# Side-chain replacements in a nanobody against a SnoaL-like protein

The target is a SnoaL-like domain-containing protein.

Target sequence: MPDRDIVEAFAKRLENGDFVGAIEQFYMPDAATYENNAAPTVGRDKLADKERGVLAAFKQVTAVRLGSSLIDGDIVASRWKFSFTNAEGVTRTLEEVAWQTWRGNEIIEERFFYDPKQLGR

Starting nanobody, numbered sequentially along the chain: EVQLVESGGGLVQPGGSLRLSCAASGFTFSIYPMSWVRQAPGKGLEWIGRIYFDGATDYNPSLQSLVTISRDNSKNTLYLQMNSLRAEDTATYYCARSDLFDENMDYWGQGTTVTVSS

Modelled complex:
Amino acid sequence: MPDRDIVEAFAKRLENGDFVGAIEQFYMPDAATYENNAAPTVGRDKLADKERGVLAAFKQVTAVRLGSSLIDGDIVASRWKFSFTNAEGVTRTLEEVAWQTWRGNEIIEERFFYDPKQLGR
Amino acid sequence: EVQLVESGGGLVQPGGSLRLSCAASGFTFSIYPMSWVRQAPGKGLEWIGRIYFDGATDYNPSLQSLVTISRDNSKNTLYLQMNSLRAEDTATYYCARSDLFDENMDYWGQGTTVTVSS
Repeated sequence: MPDRDIVEAFAKRLENGDFVGAIEQFYMPDAATYENNAAPTVGRDKLADKERGVLAAFKQVTAVRLGSSLIDGDIVASRWKFSFTNAEGVTRTLEEVAWQTWRGNEIIEERFFYDPKQLGR
Repeated sequence: EVQLVESGGGLVQPGGSLRLSCAASGFTFSIYPMSWVRQAPGKGLEWIGRIYFDGATDYNPSLQSLVTISRDNSKNTLYLQMNSLRAEDTATYYCARSDLFDENMDYWGQGTTVTVSS
């Protein structure tokens, strides 16, 4: 069961824009993430590399947690709004739920749930 | 530098099958939508289809029954499976990277040529 203080530190790291640092500090080495029902990305280093790719594609990426994180045992669920600003100053947003399984104070599994139409689908 | 290199083209008999590959480098392949496009000799570009980062696909309706697009994000590779090939499928086949949120294609490979002939 993760400590609420650690869950709050994770969320603050994202809200401060340090997405790669959050992956490196709070995810287990073999952590896996899923986008909806897609096959997972496995391994903390691969997760960090994927995040670096997203950050490199945009002038700015920001995140705001929508409400409080819900904690039930090893499960943490949080609602997020991400904003992506391109080099031309156009901002697009993605709202999603992050459903996380924690092992102690580290994340071992995370599934993002969102409407794919937000990605132009 | 972004690079897309197609391979697997060649001569194939009518009714045959062929799988094309596109090796990607210089960018985070796993986050980008990818497309296949072809150009028959003396013709314009014809969009074949697109695969999103999560494996979802959209196809040109006229080609949907003949092609399957797949990707292996662990190998940075995009695939095009073509079946029941006809002479009219003779073309240069290109892979292309789409923008993350827009459907515009910003980088293209050099293409691989498929010839369907007896």

All structures and binding outcomes described here are computed predictions, not measurements.

## Variant 1: S30T

The replacement S30T, in CDR1, is predicted to be neutral. The binder's Ser30 only grazes the target's Lys50, and threonine does the same. It keeps the hydroxyl and adds a methyl group, which apparently finds little to do at the rim of the interface. The starting nanobody remains the best design so far.

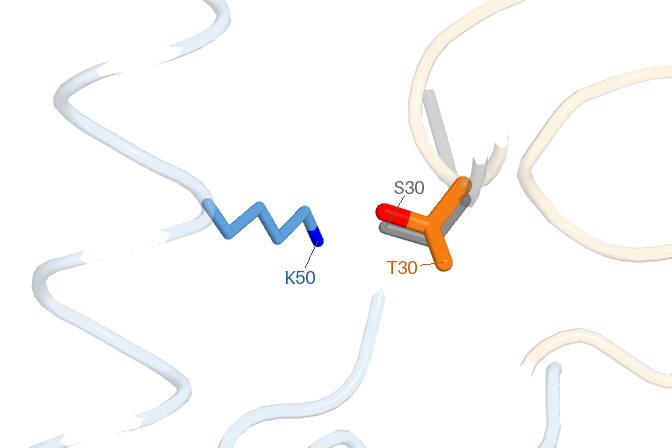
S30T beside target Lys50, with the old side chain in gray, the new one in orange and the target in blue. The close-ups each come from a single predicted structure, whose polar contacts are dashed; the description keeps to bonds found in a majority of the models.

## Variant 2: F101L

In CDR3, F101L gives a predicted loss. The binder's Phe101 nestles against the target's Phe58, Phe84, Arg92 and Leu119, whereas the leucine variant cannot be placed reliably on the target. Leucine is still hydrophobic, but it is smaller and has no flat ring, so this patch probably asks for shape as well as nonpolar surface.

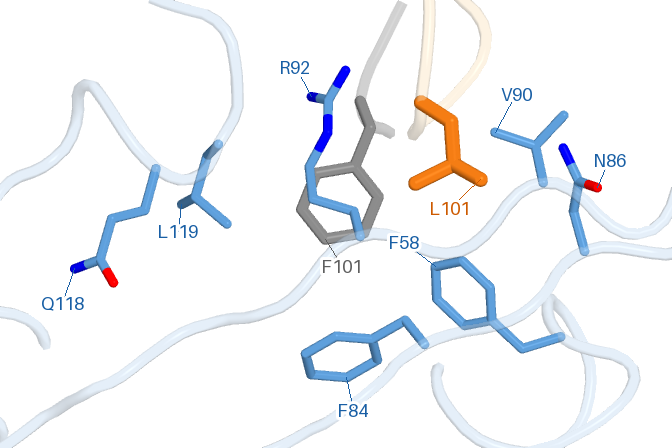
F101L among target residues including Phe58, Phe84, Arg92 and Leu119.

## Variant 3: T28V

The predicted effect of T28V, in CDR1, is negative. The binder's Thr28 rests on a target helix at Gly53, and with valine the binding arrangement becomes uncertain. The two side chains are nearly the same shape, which suggests that threonine's hydroxyl is useful here, although no hydrogen bond to the target explains why.

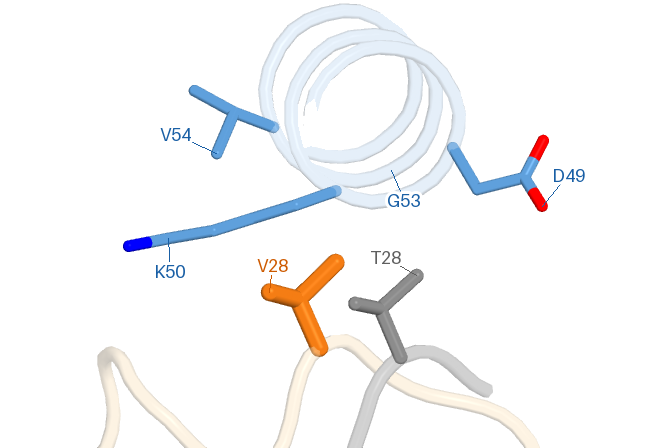
T28V near target Asp49, Lys50, Gly53 and Val54.

## Variant 4: Y52L

Y52L, in CDR2, leads to a predicted loss. The binder's Tyr52 lies against the target's Arg121, and no dependable complex emerges with leucine. An aromatic ring offers arginine a broad face and can attract its positive charge. Leucine does neither, which may account for the result.

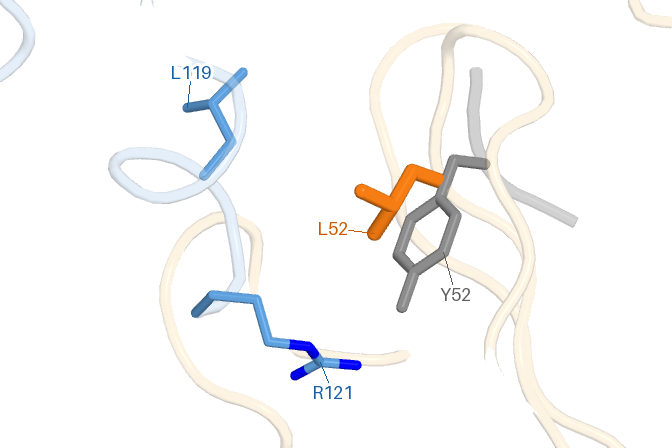
Y52L with target Leu119 and Arg121.

## Variant 5: F101V

With F101V, the predicted loss is large. The phenylalanine's contacts with target Phe58, Phe84, Arg92 and Leu119 give way to a poorly defined complex. Valine is shorter than leucine and branches next to the backbone, so it probably reaches even less of the surface that the ring covers.

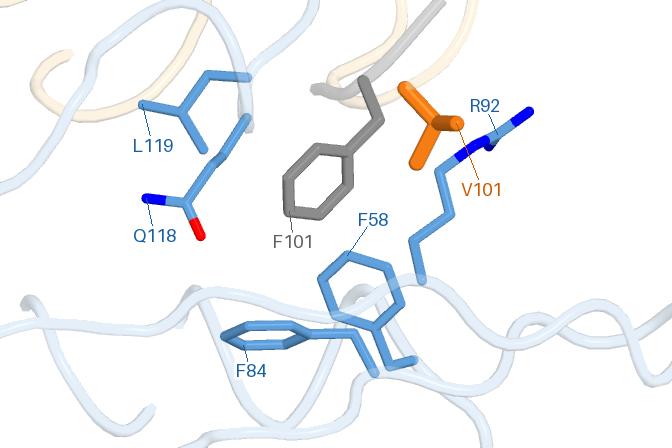
F101V laid onto the earlier design's pose, with target Phe58, Phe84, Arg92, Gln118 and Leu119.

## Variant 6: S30Y

S30Y has a negative predicted effect. Serine makes only glancing contact with target Lys50, and the tyrosine variant has no clear placement. Since threonine is tolerated here, the ring may simply be too bulky. A light contact does not necessarily mean there is room to build a larger one.

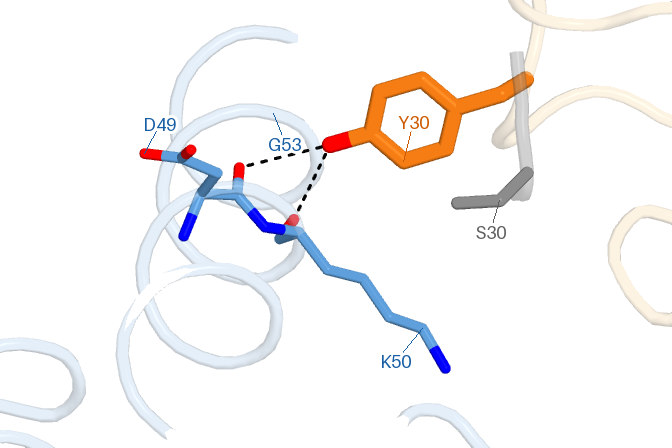
S30Y near target Asp49, Lys50 and Gly53.

## Variant 7: I31Y

One position further along CDR1, I31Y produces a predicted loss. The binder's Ile31 fits against Lys50, Gly53 and Val54 on a target helix, where glycine's lack of a side chain allows a close approach. The tyrosine variant yields no trustworthy model, perhaps because a long, rigid ring fits this spot less well than a compact hydrocarbon.

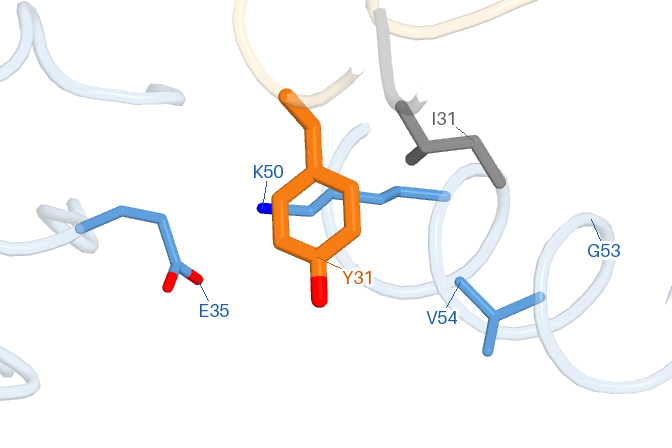
I31Y with target Glu35, Lys50, Gly53 and Val54.

## Variant 8: D54S

For D54S, in CDR2, the predicted effect is negative. The binder's Asp54 forms a salt bridge with the target's Arg121, and with serine the nanobody's position is unresolved. A shorter, uncharged side chain cannot sustain that ion pair, a likely reason for the loss. The starting nanobody is still the best design so far.

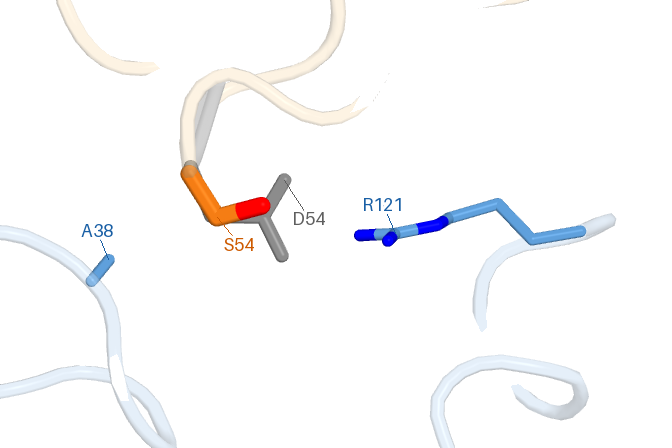
D54S overlaid on the earlier design's pose, with target Ala38 and Arg121.

## Variant 9: P33I

P33I, in CDR1, gives a predicted gain. Neither proline nor isoleucine touches the target steadily at this stage, but a salt bridge appears elsewhere, between the binder's Glu103 and the target's Arg92. The benefit therefore looks indirect. Replacing proline frees the backbone and restores an amide hydrogen, which may let the neighboring loops settle differently. This variant becomes the best design so far, and P33I is carried forward.

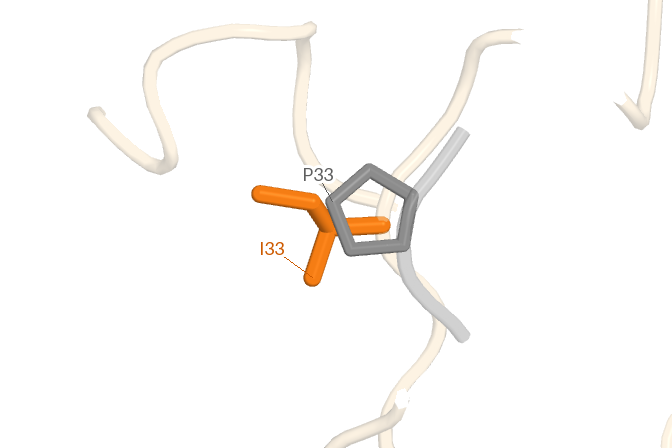
P33I, with no target residue close enough to be drawn.

## Variant 10: D99L

Adding D99L, in CDR3, results in a predicted loss. The binder's Asp99 has no consistent contact with the target, and the leucine variant cannot be positioned with confidence, so the contacts do not explain the outcome. The best design so far still carries P33I alone.

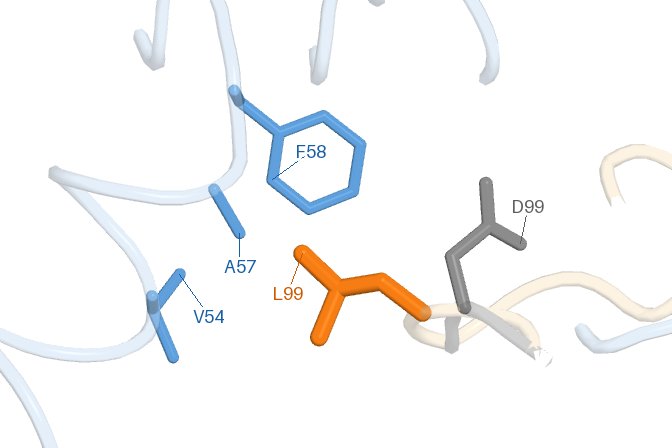
D99L near target Val54, Ala57 and Phe58.

## Variant 11: F53L

The predicted effect of F53L, in CDR2, is positive. The binder's Phe53 presses on target Glu35 and Leu119, while leucine merely brushes target Tyr114, and the nanobody shifts on the target. The binder's Tyr52 leaves target Arg121 for Pro116 and Lys117. Its Asp54 gives up the salt bridge to Arg121 and meets target Glu35, and its Thr28 lifts off target Gly53.

Leucine makes so little contact itself that the gain probably comes from this new seating, which the larger ring may have hindered. The best design so far now carries P33I and F53L.

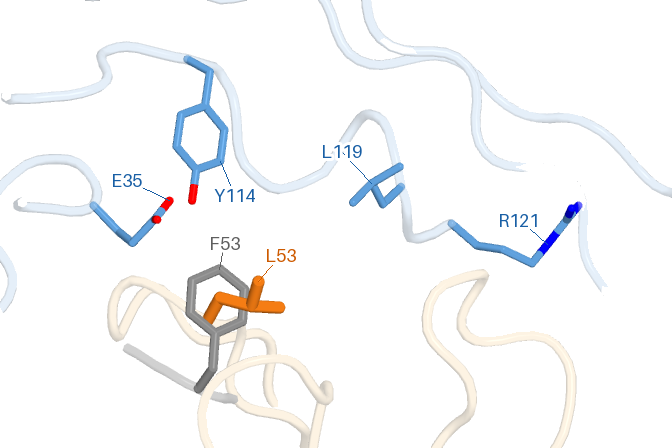
F53L with target Glu35, Tyr114, Leu119 and Arg121.

## Variant 12: F101Y

F101Y causes a large predicted loss. In the best design so far, Phe101 sits against target Phe58, Phe84 and Arg92 and makes a backbone hydrogen bond to that arginine. With tyrosine, no convincing arrangement is found. The only addition is a hydroxyl at the ring's tip, which may be crowded or buried without a hydrogen-bonding partner.

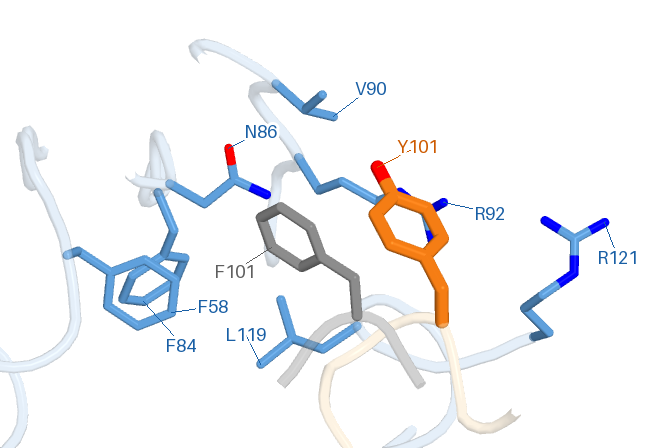
F101Y laid onto the earlier design's pose, among target residues including Phe58, Phe84, Asn86, Val90 and Arg92.

## Variant 13: I31T

For I31T, the predicted effect is strongly negative. The binder's Ile31 has kept its contacts with target Lys50, Gly53 and Val54 through the shift, but the threonine variant has no settled position. Threonine preserves the branching while being shorter and more polar. Together with the tyrosine result, this suggests that the helix favors a medium-sized nonpolar partner.

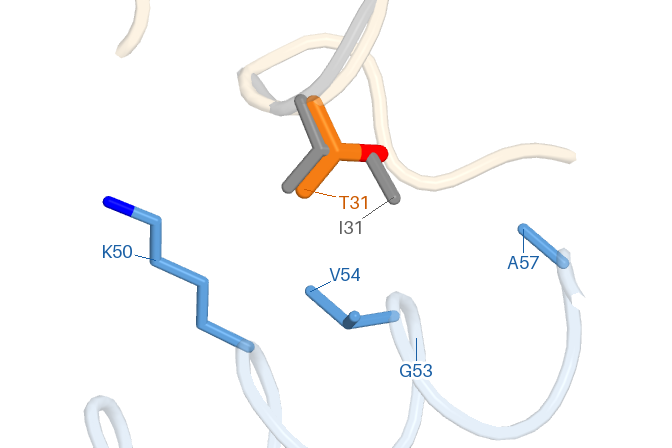
I31T overlaid on the earlier design's pose, with target Lys50, Gly53, Val54 and Ala57.

## Variant 14: L100Q

The CDR3 replacement L100Q brings a large predicted loss. The binder's Leu100 leans on the target's Phe58, and glutamine leaves the complex ill defined. An amide is costly to remove from water unless it finds hydrogen bonds, so it is probably a poor substitute for leucine against an aromatic ring.

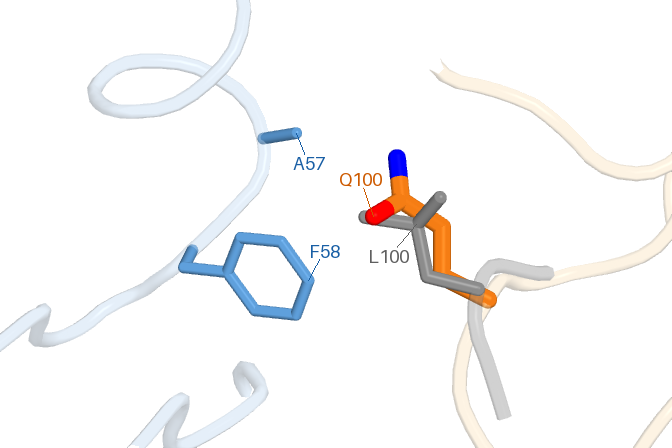
L100Q laid onto the earlier design's pose, with target Ala57 and Phe58.

## Variant 15: D99L

Made this time alongside P33I and F53L, D99L gives a large predicted gain. Where Asp99 has no steady partner on the target, Leu99 reaches target Phe58, joining the binder's Leu100 and Phe101 around that ring. Phe101 also picks up a contact with target Thr93. Exchanging a charge for a hydrocarbon plausibly extends this hydrophobic cluster.

The same replacement is a predicted loss in variant 10, and the two backgrounds differ only by F53L. The shift that accompanies F53L may be what lets leucine fit, so a replacement can deserve another look once the binder has moved. D99L joins P33I and F53L in the best design so far.

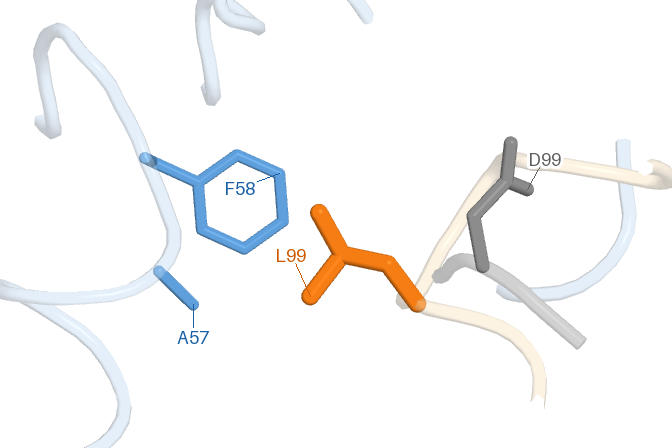
D99L with target Ala57 and Phe58.

## Variant 16: I31T

Repeated with Leu99 present, I31T again shows a large predicted loss. Isoleucine still covers target Lys50, Gly53 and Val54, and threonine again leaves the nanobody without a reliable placement. The added packing in CDR3 does not appear to make this CDR1 contact dispensable.

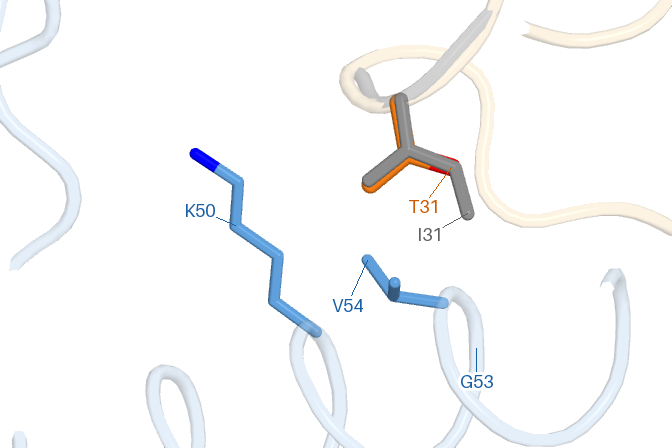
I31T overlaid on the earlier design's pose, with target Lys50, Gly53 and Val54.

## Variant 17: F101S

F101S has a strongly negative predicted effect. The binder's Phe101 now touches target Phe58, Phe84, Arg92, Thr93, Gln118 and Leu119, and shares a backbone-to-backbone hydrogen bond with Leu119. The serine variant gives no credible complex. Serine could in principle keep the backbone bond, but it probably leaves the ring's space empty and the loop poorly anchored.

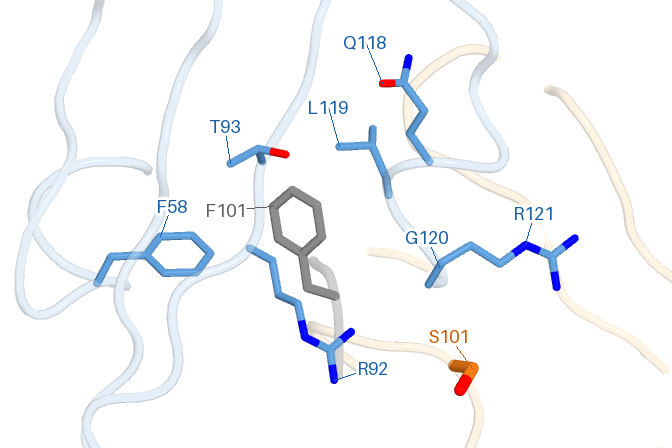
F101S laid onto the earlier design's pose, among target residues including Phe58, Arg92, Thr93, Gln118 and Leu119.

## Variant 18: D54K

With D54K comes a large predicted loss. The binder's Asp54 is now tucked against target Glu35, Asn36 and Pro116, with a hydrogen bond to Asn36. Lysine might seem a natural partner for Glu35, yet the variant's binding mode is uncertain. The longer side chain may not fit, and its ammonium group cannot accept a hydrogen bond as aspartate can.

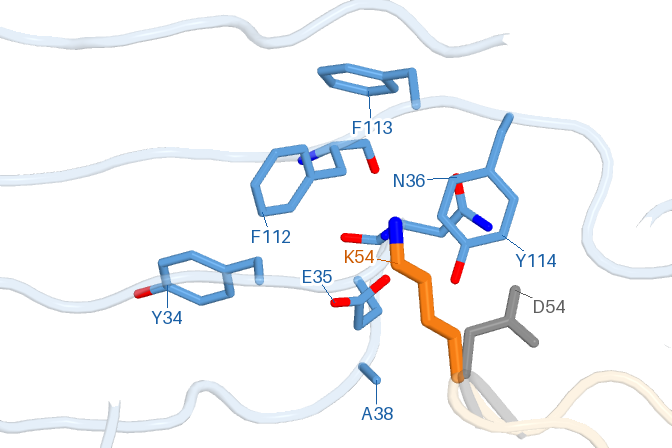
D54K overlaid on the earlier design's pose, among target residues including Glu35, Asn36 and Tyr114.

## Variant 19: F101E

The predicted effect of F101E is strongly negative. The ring's broad contact, spanning target Phe58, Phe84, Arg92 and Leu119, has no well-defined counterpart in the glutamate variant. Although glutamate could pair with Arg92, placing a charge among the hydrophobic neighbors probably costs more than such a pair would return. Phe101 stays.

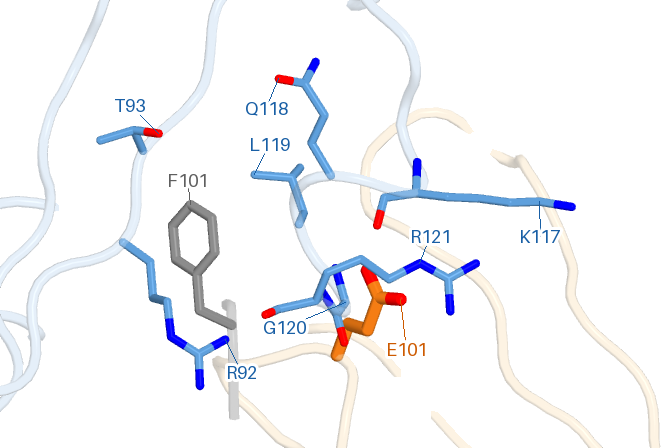
F101E laid onto the earlier design's pose, among target residues including Arg92, Thr93, Gln118 and Leu119.

## The resulting design

The best design overall is variant 15, which carries P33I, F53L and D99L. It shows a large predicted gain over the starting nanobody, and its interface is modelled with moderate confidence.

Final sequence: EVQLVESGGGLVQPGGSLRLSCAASGFTFSIYIMSWVRQAPGKGLEWIGRIYLDGATDYNPSLQSLVTISRDNSKNTLYLQMNSLRAEDTATYYCARSLLFDENMDYWGQGTTVTVSS

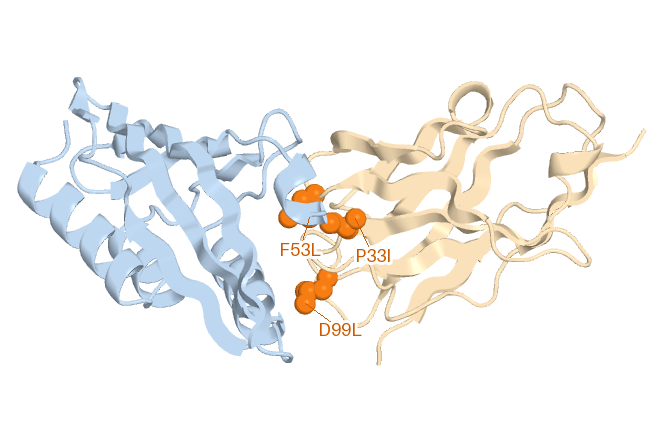
The whole final complex, with the target in pale blue, the binder in pale orange and the side chains that differ from the start as orange spheres.

## What this target wants from a binder

The predictions favor a hydrophobic stretch of CDR3, with Leu99, Leu100 and Phe101 gathered around the target's Phe58. Phenylalanine at 101 also reaches target Phe84, Arg92 and Leu119, and it is preferred to every alternative tried, even tyrosine. In CDR1, they favor a compact hydrophobe, Ile31, against the target helix at Lys50, Gly53 and Val54.

Isoleucine is preferred to proline at binder position 33, and leucine to phenylalanine at 53. Both seem to help indirectly at first, and both touch target Leu119 in the final model. Leucine at 99 is favored only once Leu53 is present. In CDR2, Tyr52 lies along target Pro116, Lys117, Leu119 and Gly120, while Asp54 hydrogen-bonds to target Asn36. The binder's Ala56 also meets target Pro116, and its Asp58 forms a salt bridge with target Lys117, though no variant tests either.

On the binder, the predictions argue against smaller, polar or charged side chains at 101, a polar one at 100, a bulky or polar one at 31, and serine or lysine at 54. In the starting arrangement, they also disfavor valine at 28, tyrosine at 30 and leucine at 52.